# Shaping a minibinder for Fokinia ribonuclease H

How can a small protein displace water from a surface that mixes nonpolar side chains, charges and exposed backbone? Covering nonpolar groups is generally favourable, but buried polar groups need new partners. Here a 66-residue minibinder faces that problem on ribonuclease H from Fokinia. Nothing here is measured: every structure and effect comes from computational prediction.

Target sequence: MNVGIVYCDGSCLGNPGKGGWASLIRADNNVFLLSGAESFTSNNRMELTAAISGLKKAVELNTTYIEVRTDSKYVCDGASIWIANWIRSNWNGGKVKNIDLWNDILFYIEYFQERLSWKWVKAHDTDVMNIFVDCVARSNAAFPCDSL

Starting binder: GKVRVDIELDEDEDDEEGRLLRIYAEAFAAGVRAIFGDEEDDLEYTIKARYDDDGNIVIEARLVRA

This is the structural model for those sequences.
């Protein structure tokens, strides 16, 4: 039985604007960091992308139980509360934003079922993992590899 | 205990991409030492860092097993 914790964060220098995301996955005694950038995006899209990337890695690692930790109430409430109503309403008649990324989230919700949990964490908390992913996301937004 | 870290880059360290990757890997290594330094046992991690096919940063710390 493998238990994973995903710490994820997104950053955007404008909203919309240059963005970065980071995801840190702890699985057993191993730790993985993923980070990317997008030149024109929004804060909420980066938050979703970070969570999706961490979940994808958790699947690749054959993790059994996953807890996703995010300082985004948008991601946490969306994934744990709102998504059921969105499915029943066909995404509020197509008016929900970021449906493409929410469909990716829904795939992992259906994949893990009860084995996936979402935990909101306070922004700028003293947790080293949350601080690190925030720093990486902000750094990649400001200084993406392909623009240097 | 003591946390020993061995960093391996999958990029040329002489170009800007390699130098940036090294910066992220060293920061990540410092995090690994901070997190696992409170354990009683001495630990050794191999850290591998690279860019994936999409240009994303990928860094992994794996505990070395005897």
């Amino acid at each position: 039985m493998n238990v994973g914790i995903v710490y994820c964060d997104g950053s955007c220098l404008g909203n919309p604007g240059k963005g970065g995301w980071a995801s840190l996955i702890r699985a057993d005694n191993n730790v993985f960091l993923l980070s990317g950038a997008e030149s024109f995006t929004s804060n909420n899209r980066m938050e979703l992308t970070a969570a999706i990337s961490g979940l994808k890695k958790a699947v690749e690692l054959n993790t059994t139980y996953i807890e996703v930790r995010t300082d985004s109430k948008y991601v946490c409430d969306g994934a744990s509360i709102w998504i059921a109503n969105w499915i029943r309403s066909n995404w509020n008649g197509g008016k929900v934003k970021n449906i493409d990324l929410w469909n990716d989230i829904l795939f992992y919700i259906e994949y893990f079922q009860e084995r996936l949990s979402w935990k909101w964490v306070k922004a700028h908390d003293t947790d080293v993992m949350n601080i690190f992913v925030d720093c990486v996301a902000r750094s990649n937004a400001a200084f993406p590899c392909d623009s240097l | 205990g003591k946390v020993r870290v061995d960093i391996e880059l999958d990029e040329d360290e002489d170009d800007e991409e390699g130098r940036l990757l090294r910066i992220y890997a060293e920061a990540f290594a410092a995090g690994v030492r901070a997190i696992f330094g409170d354990e009683e046992d001495d630990l050794e991690y191999t850290i591998k860092a690279r860019y994936d096919d999409d240009g994303n940063i990928v860094i992994e710390a794996r505990l070395v097993r005897a």

The binder's first helix lies against the target, and its third strand pairs with the target strand around L33. Each round makes one binder mutation in the parent sequence, the best design so far.

## 1. F36L

Does F36L favour or disfavour binding?

Prediction: It strongly disfavours binding. F36, in the binder's first helix, rests against target R26 and V31, whereas leucine only grazes R26. A broad, flat ring probably spans this patch better. The parent sequence stands.

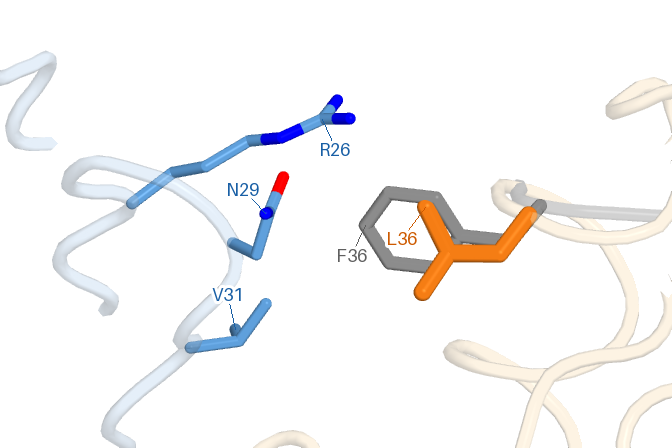
F36L with target R26, N29 and V31, showing the old side chain in gray, the new in orange and target residues in blue. Each close-up shows one of several predicted models, with close polar atoms joined by dashes; some don't hold up in repeat predictions, and the text doesn't count them.

## 2. I59Y

Is I59Y likely to hurt the interaction?

Prediction: Yes, it likely hurts it badly. Either residue, on the third strand, touches target L33 and hydrogen-bonds to its backbone. However, binder Y24 loses target V136 and binder N56 loses target G36, suggesting that the bulky ring unsettles the wider fit. Isoleucine stays.

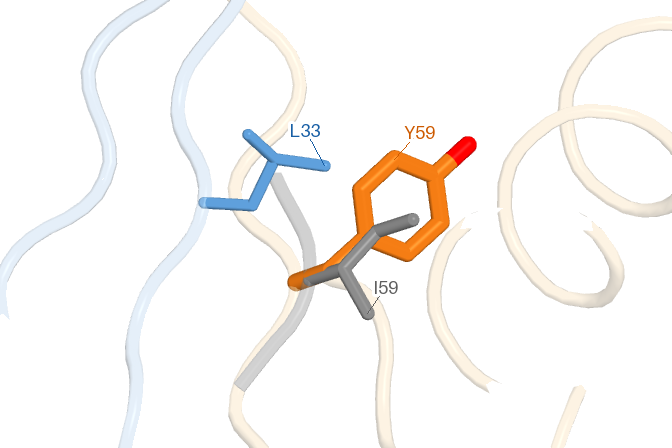
I59Y beside target L33.

## 3. A61G

Does A61G affect how the binder binds?

Prediction: It seems to: binding improves. Alanine and glycine make the same backbone hydrogen bond from the third strand to target V31, so the contacts do not explain the gain. Removing the methyl group may relieve crowding. A61G joins the parent sequence.

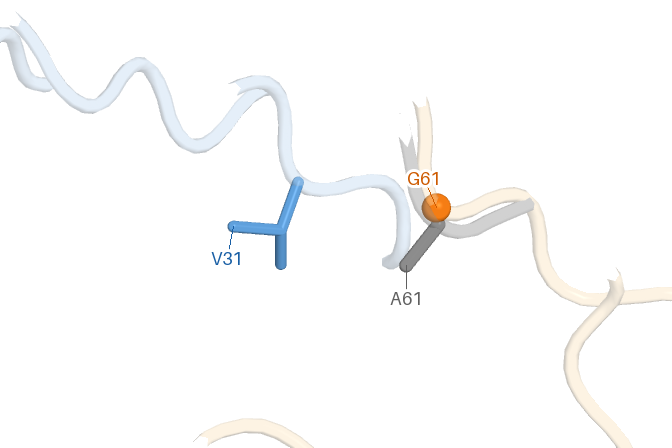
A61G beside target V31.

## 4. E60D

Is E60D favourable or unfavourable for binding?

Prediction: It is highly unfavourable. Both acids, on the third strand, touch target F32 and form a salt bridge with target K57. Elsewhere, binder Y24 shifts its packing from target S139 to N140, and binder A27 leaves target F132. The shorter side chain may keep its salt bridge only by pulling the binder out of place. Glutamate stays.

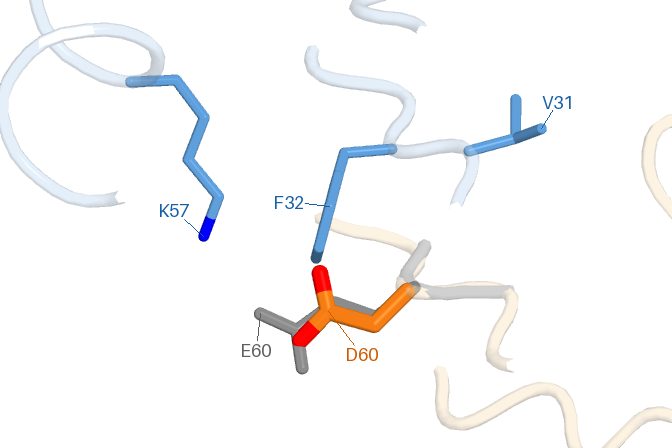
E60D with target V31, F32 and K57.

## 5. I35L

Would I35L harm the interaction?

Prediction: No, it probably stays the same. Leucine preserves this helix position's nonpolar contact with target M129 and also reaches target R26, to no evident benefit. The parent sequence keeps isoleucine.

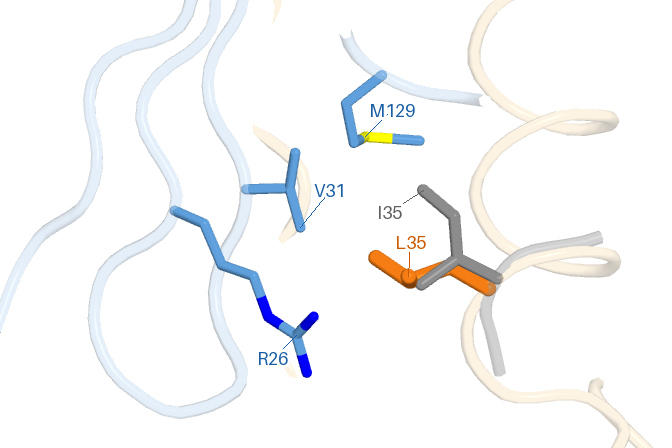
I35L with target R26, V31 and M129.

## 6. F36Y

Does F36Y change binding?

Prediction: It doesn't appear to. Tyrosine still covers target V31 and hydrogen-bonds to target R26 in place of packing against it, while binder L63 slips off target N29. Together with round 1, this suggests that the aromatic ring matters and the hydroxyl is optional. Phenylalanine stays.

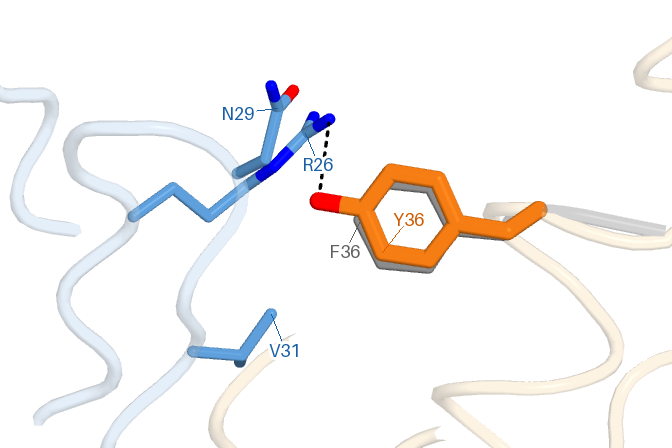
F36Y with target R26, N29 and V31.

## 7. Y51F

Does Y51F favour or disfavour binding?

Prediction: It does neither. With or without its hydroxyl, this ring on the binder's second strand lies against C145 in a target loop, so the contact seems essentially nonpolar. Tyrosine is retained.

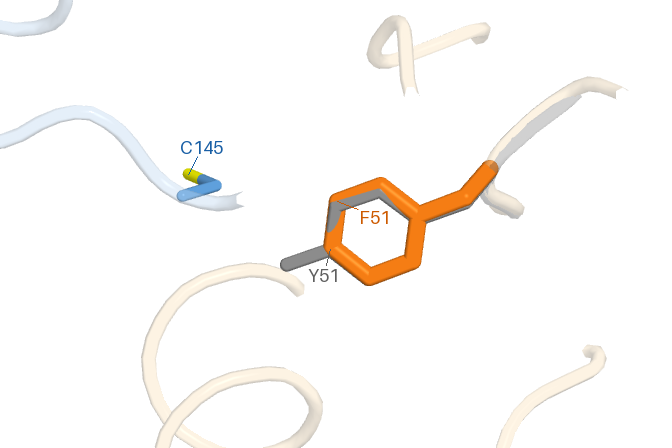
Y51F beside target C145.

## 8. Y24V

Is Y24V likely to hurt the interaction?

Prediction: No, it probably changes little. In the first helix, valine keeps target V136 but gives up tyrosine's packing and hydrogen bond with target S139. Binder N56 also loses target W21 and G36, while binder E16 and L20 reach target F143, which may compensate. Tyrosine stays.

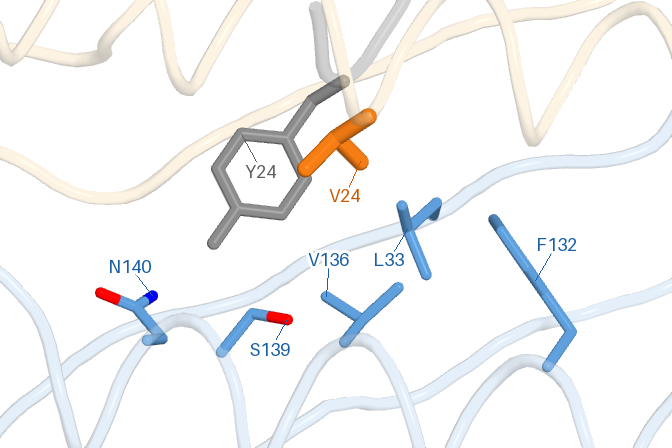
Y24V with target L33, F132, V136, S139 and N140.

## 9. L20K

Does L20K affect binding?

Prediction: Not noticeably. Like leucine at this helix position, lysine touches target C145, and it adds hydrogen bonds to target N140 and the backbone of target F143. Binder E17 also settles against C145. The new bonds may merely repay the cost of taking polar groups out of water. Leucine stays.

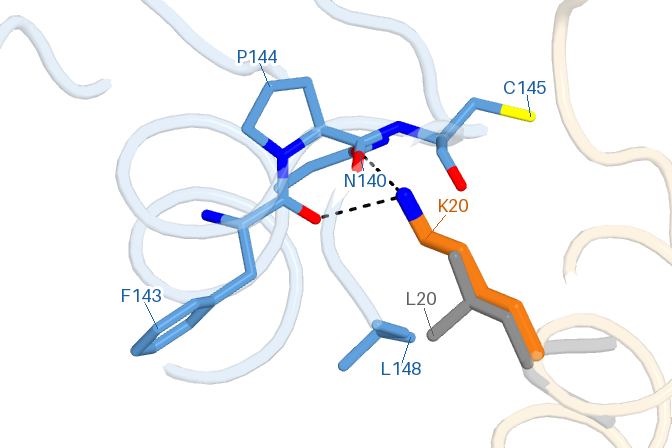
L20K with target N140, F143, P144, C145 and L148.

## 10. F28K

Does F28K work for or against binding?

Prediction: It works heavily against binding. F28 projects from the first helix into a nonpolar cluster of target V31, F32, L33 and F132. The lysine variant cannot be placed reliably on the target, so its contacts are unknown. Burying a charge here in place of a ring is probably too costly, and the mutation is dropped.

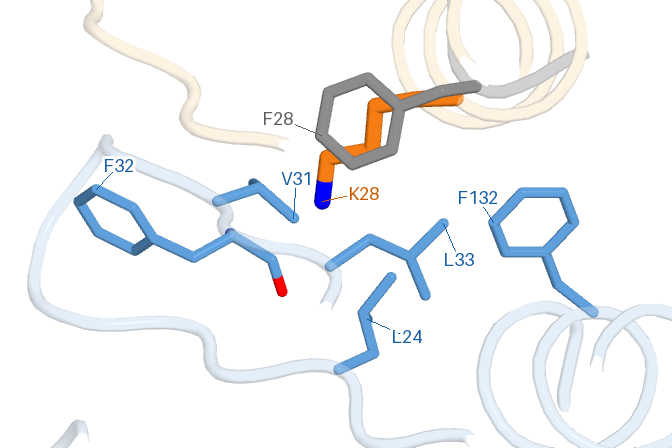
F28K, overlaid on the parent's pose, with target L24, V31, F32, L33 and F132.

## 11. N56L

Would N56L hurt the interaction?

Prediction: Yes, probably severely. Asparagine, on the third strand, touches target W21 and G36, while leucine keeps only W21. Binder F28 also loses target F32, though binder I35 gains target V128. Round 8 sheds the G36 contact harmlessly, so that loss is a poor explanation; asparagine may instead support the local backbone shape. It stays.

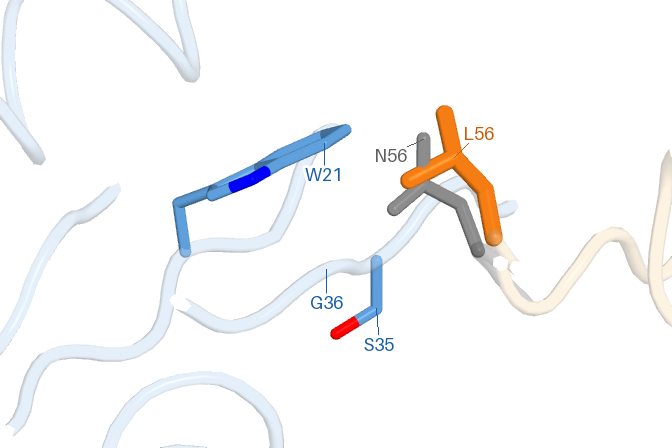
N56L with target W21, S35 and G36.

## 12. I35V

Does I35V alter binding?

Prediction: It doesn't appear to. The smaller valine still reaches target M129 from the helix. As leucine also serves, this position seems to accept various branched nonpolar side chains. The parent sequence is unchanged.

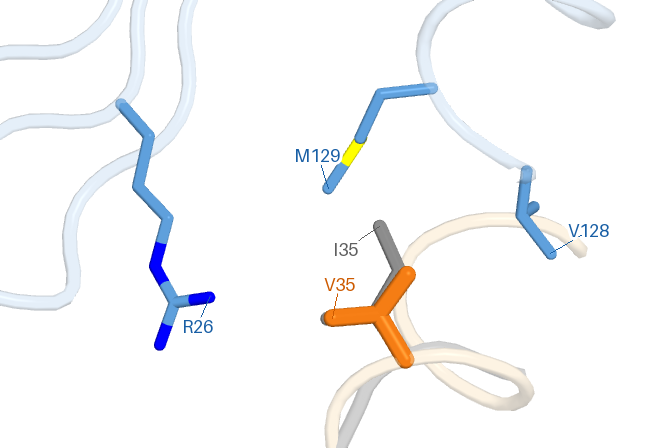
I35V with target R26, V128 and M129.

## 13. E17Q

Does E17Q favour or disfavour binding?

Prediction: It does neither. Glutamate in the first helix only brushes target C145, whereas neutral glutamine hydrogen-bonds to that residue's backbone. At the rim of the interface, water probably competes well for such a bond. Glutamate stays.

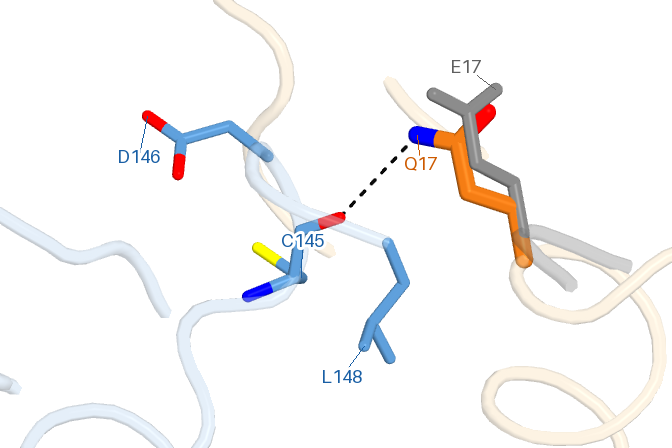
E17Q with target C145, D146 and L148.

## 14. A27I

Is A27I likely to damage the interaction?

Prediction: No, it probably stays much the same. Both residues meet target F132 from the helix, and binder F36 picks up target N29. The larger side chain finds no additional partner, which may be why its bulk brings nothing. Alanine stays.

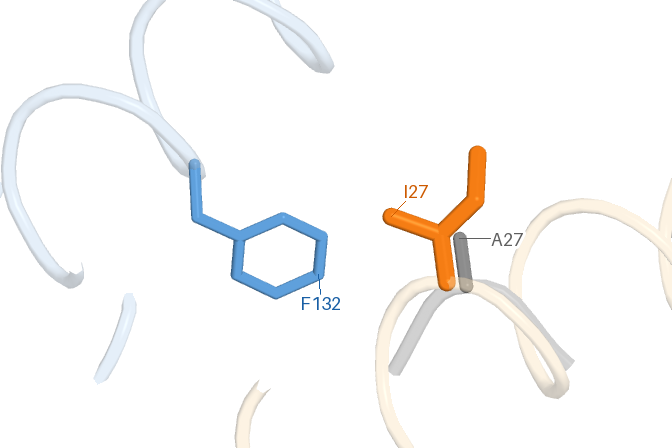
A27I beside target F132.

## 15. Y51L

Does Y51L affect binding?

Prediction: Apparently not. Leucine takes over the second strand's contact with target C145, although binder N56 loses target G36. With round 7, this suggests that nonpolar bulk suffices here, aromatic or not. Tyrosine remains.

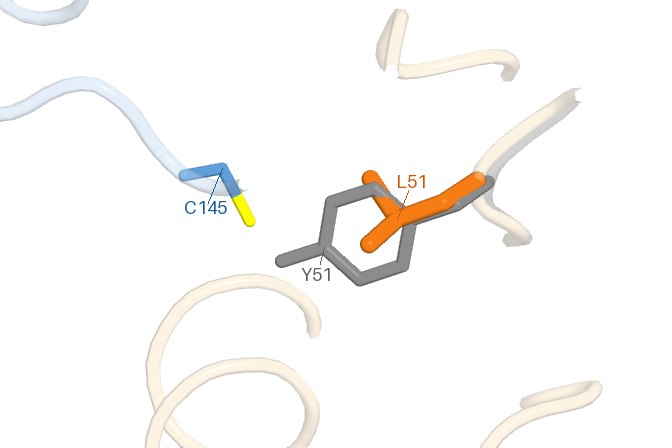
Y51L beside target C145.

## 16. G31L

Does G31L favour or disfavour binding?

Prediction: It favours binding. Glycine, in the first helix, has no lasting contact with the target, whereas leucine nestles among target L24, V128, M129 and F132. Binder N56 loses target G36. Leucine probably fills a vacant hydrophobic pocket, and it generally suits helices better than glycine. G31L joins the parent sequence.

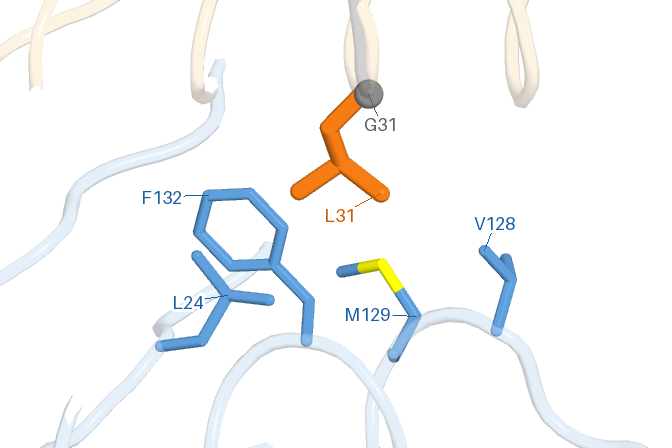
G31L with target L24, V128, M129 and F132.

## 17. E60W

Is E60W likely to hurt the interaction?

Prediction: Yes, it likely does. Tryptophan keeps target F32 and hydrogen-bonds to target N30, but forfeits the salt bridge with target K57. Binder L63 gains a backbone hydrogen bond to target N29, while binder F28 loses target F32 and F132, and binder L31 loses target L24. Taken with round 4, this suggests that glutamate's length and charge together help keep the helix seated. Glutamate stays.

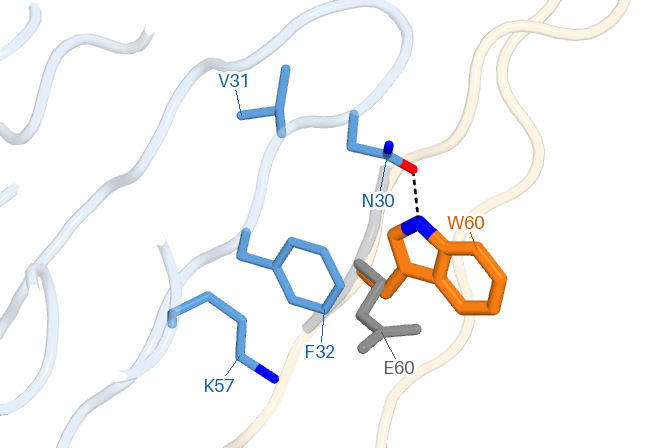
E60W with target N30, V31, F32 and K57.

## What does this target want from a binder?

The best design carries A61G and G31L. It is predicted to bind far better than the starting binder, with a confidently modelled interface.

Final binder: GKVRVDIELDEDEDDEEGRLLRIYAEAFAALVRAIFGDEEDDLEYTIKARYDDDGNIVIEGRLVRA

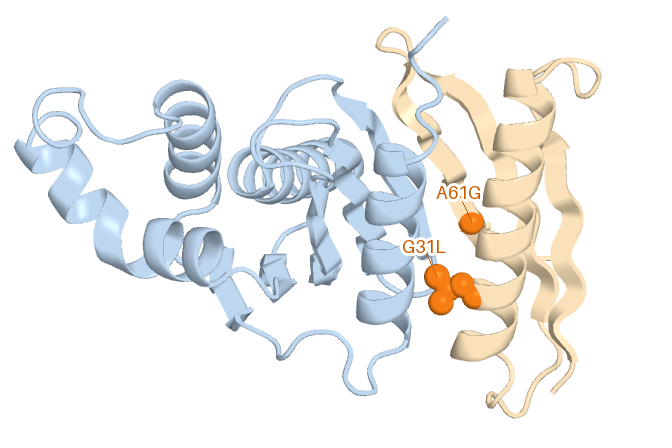
The final complex, with the target in pale blue, the binder in pale orange and side chains that differ from the start as orange spheres.

The predictions favour a hydrophobic helix face beside a paired strand. On the binder's helix, they favour phenylalanine at 28 against target V31, L33 and F132, leucine at 31 in the pocket by target V128 and M129, and an aromatic ring at 36 by target R26.

Binder positions 57, 59 and 61 hydrogen-bond to the backbone of target S35, L33 and V31. Along this strand, the preferred residues are asparagine at 56, isoleucine at 59, glycine at 61, and glutamate at 60 to reach target K57.

Binder positions 17, 20, 24, 27, 35 and 51 tolerate the substitutions tried, and extra hydrogen bonds at the rim bring no predicted gain. The changes to avoid are a charge at 28, leucine at 36 or 56, a bulky ring at 59 or 60, and a shorter acid at 60.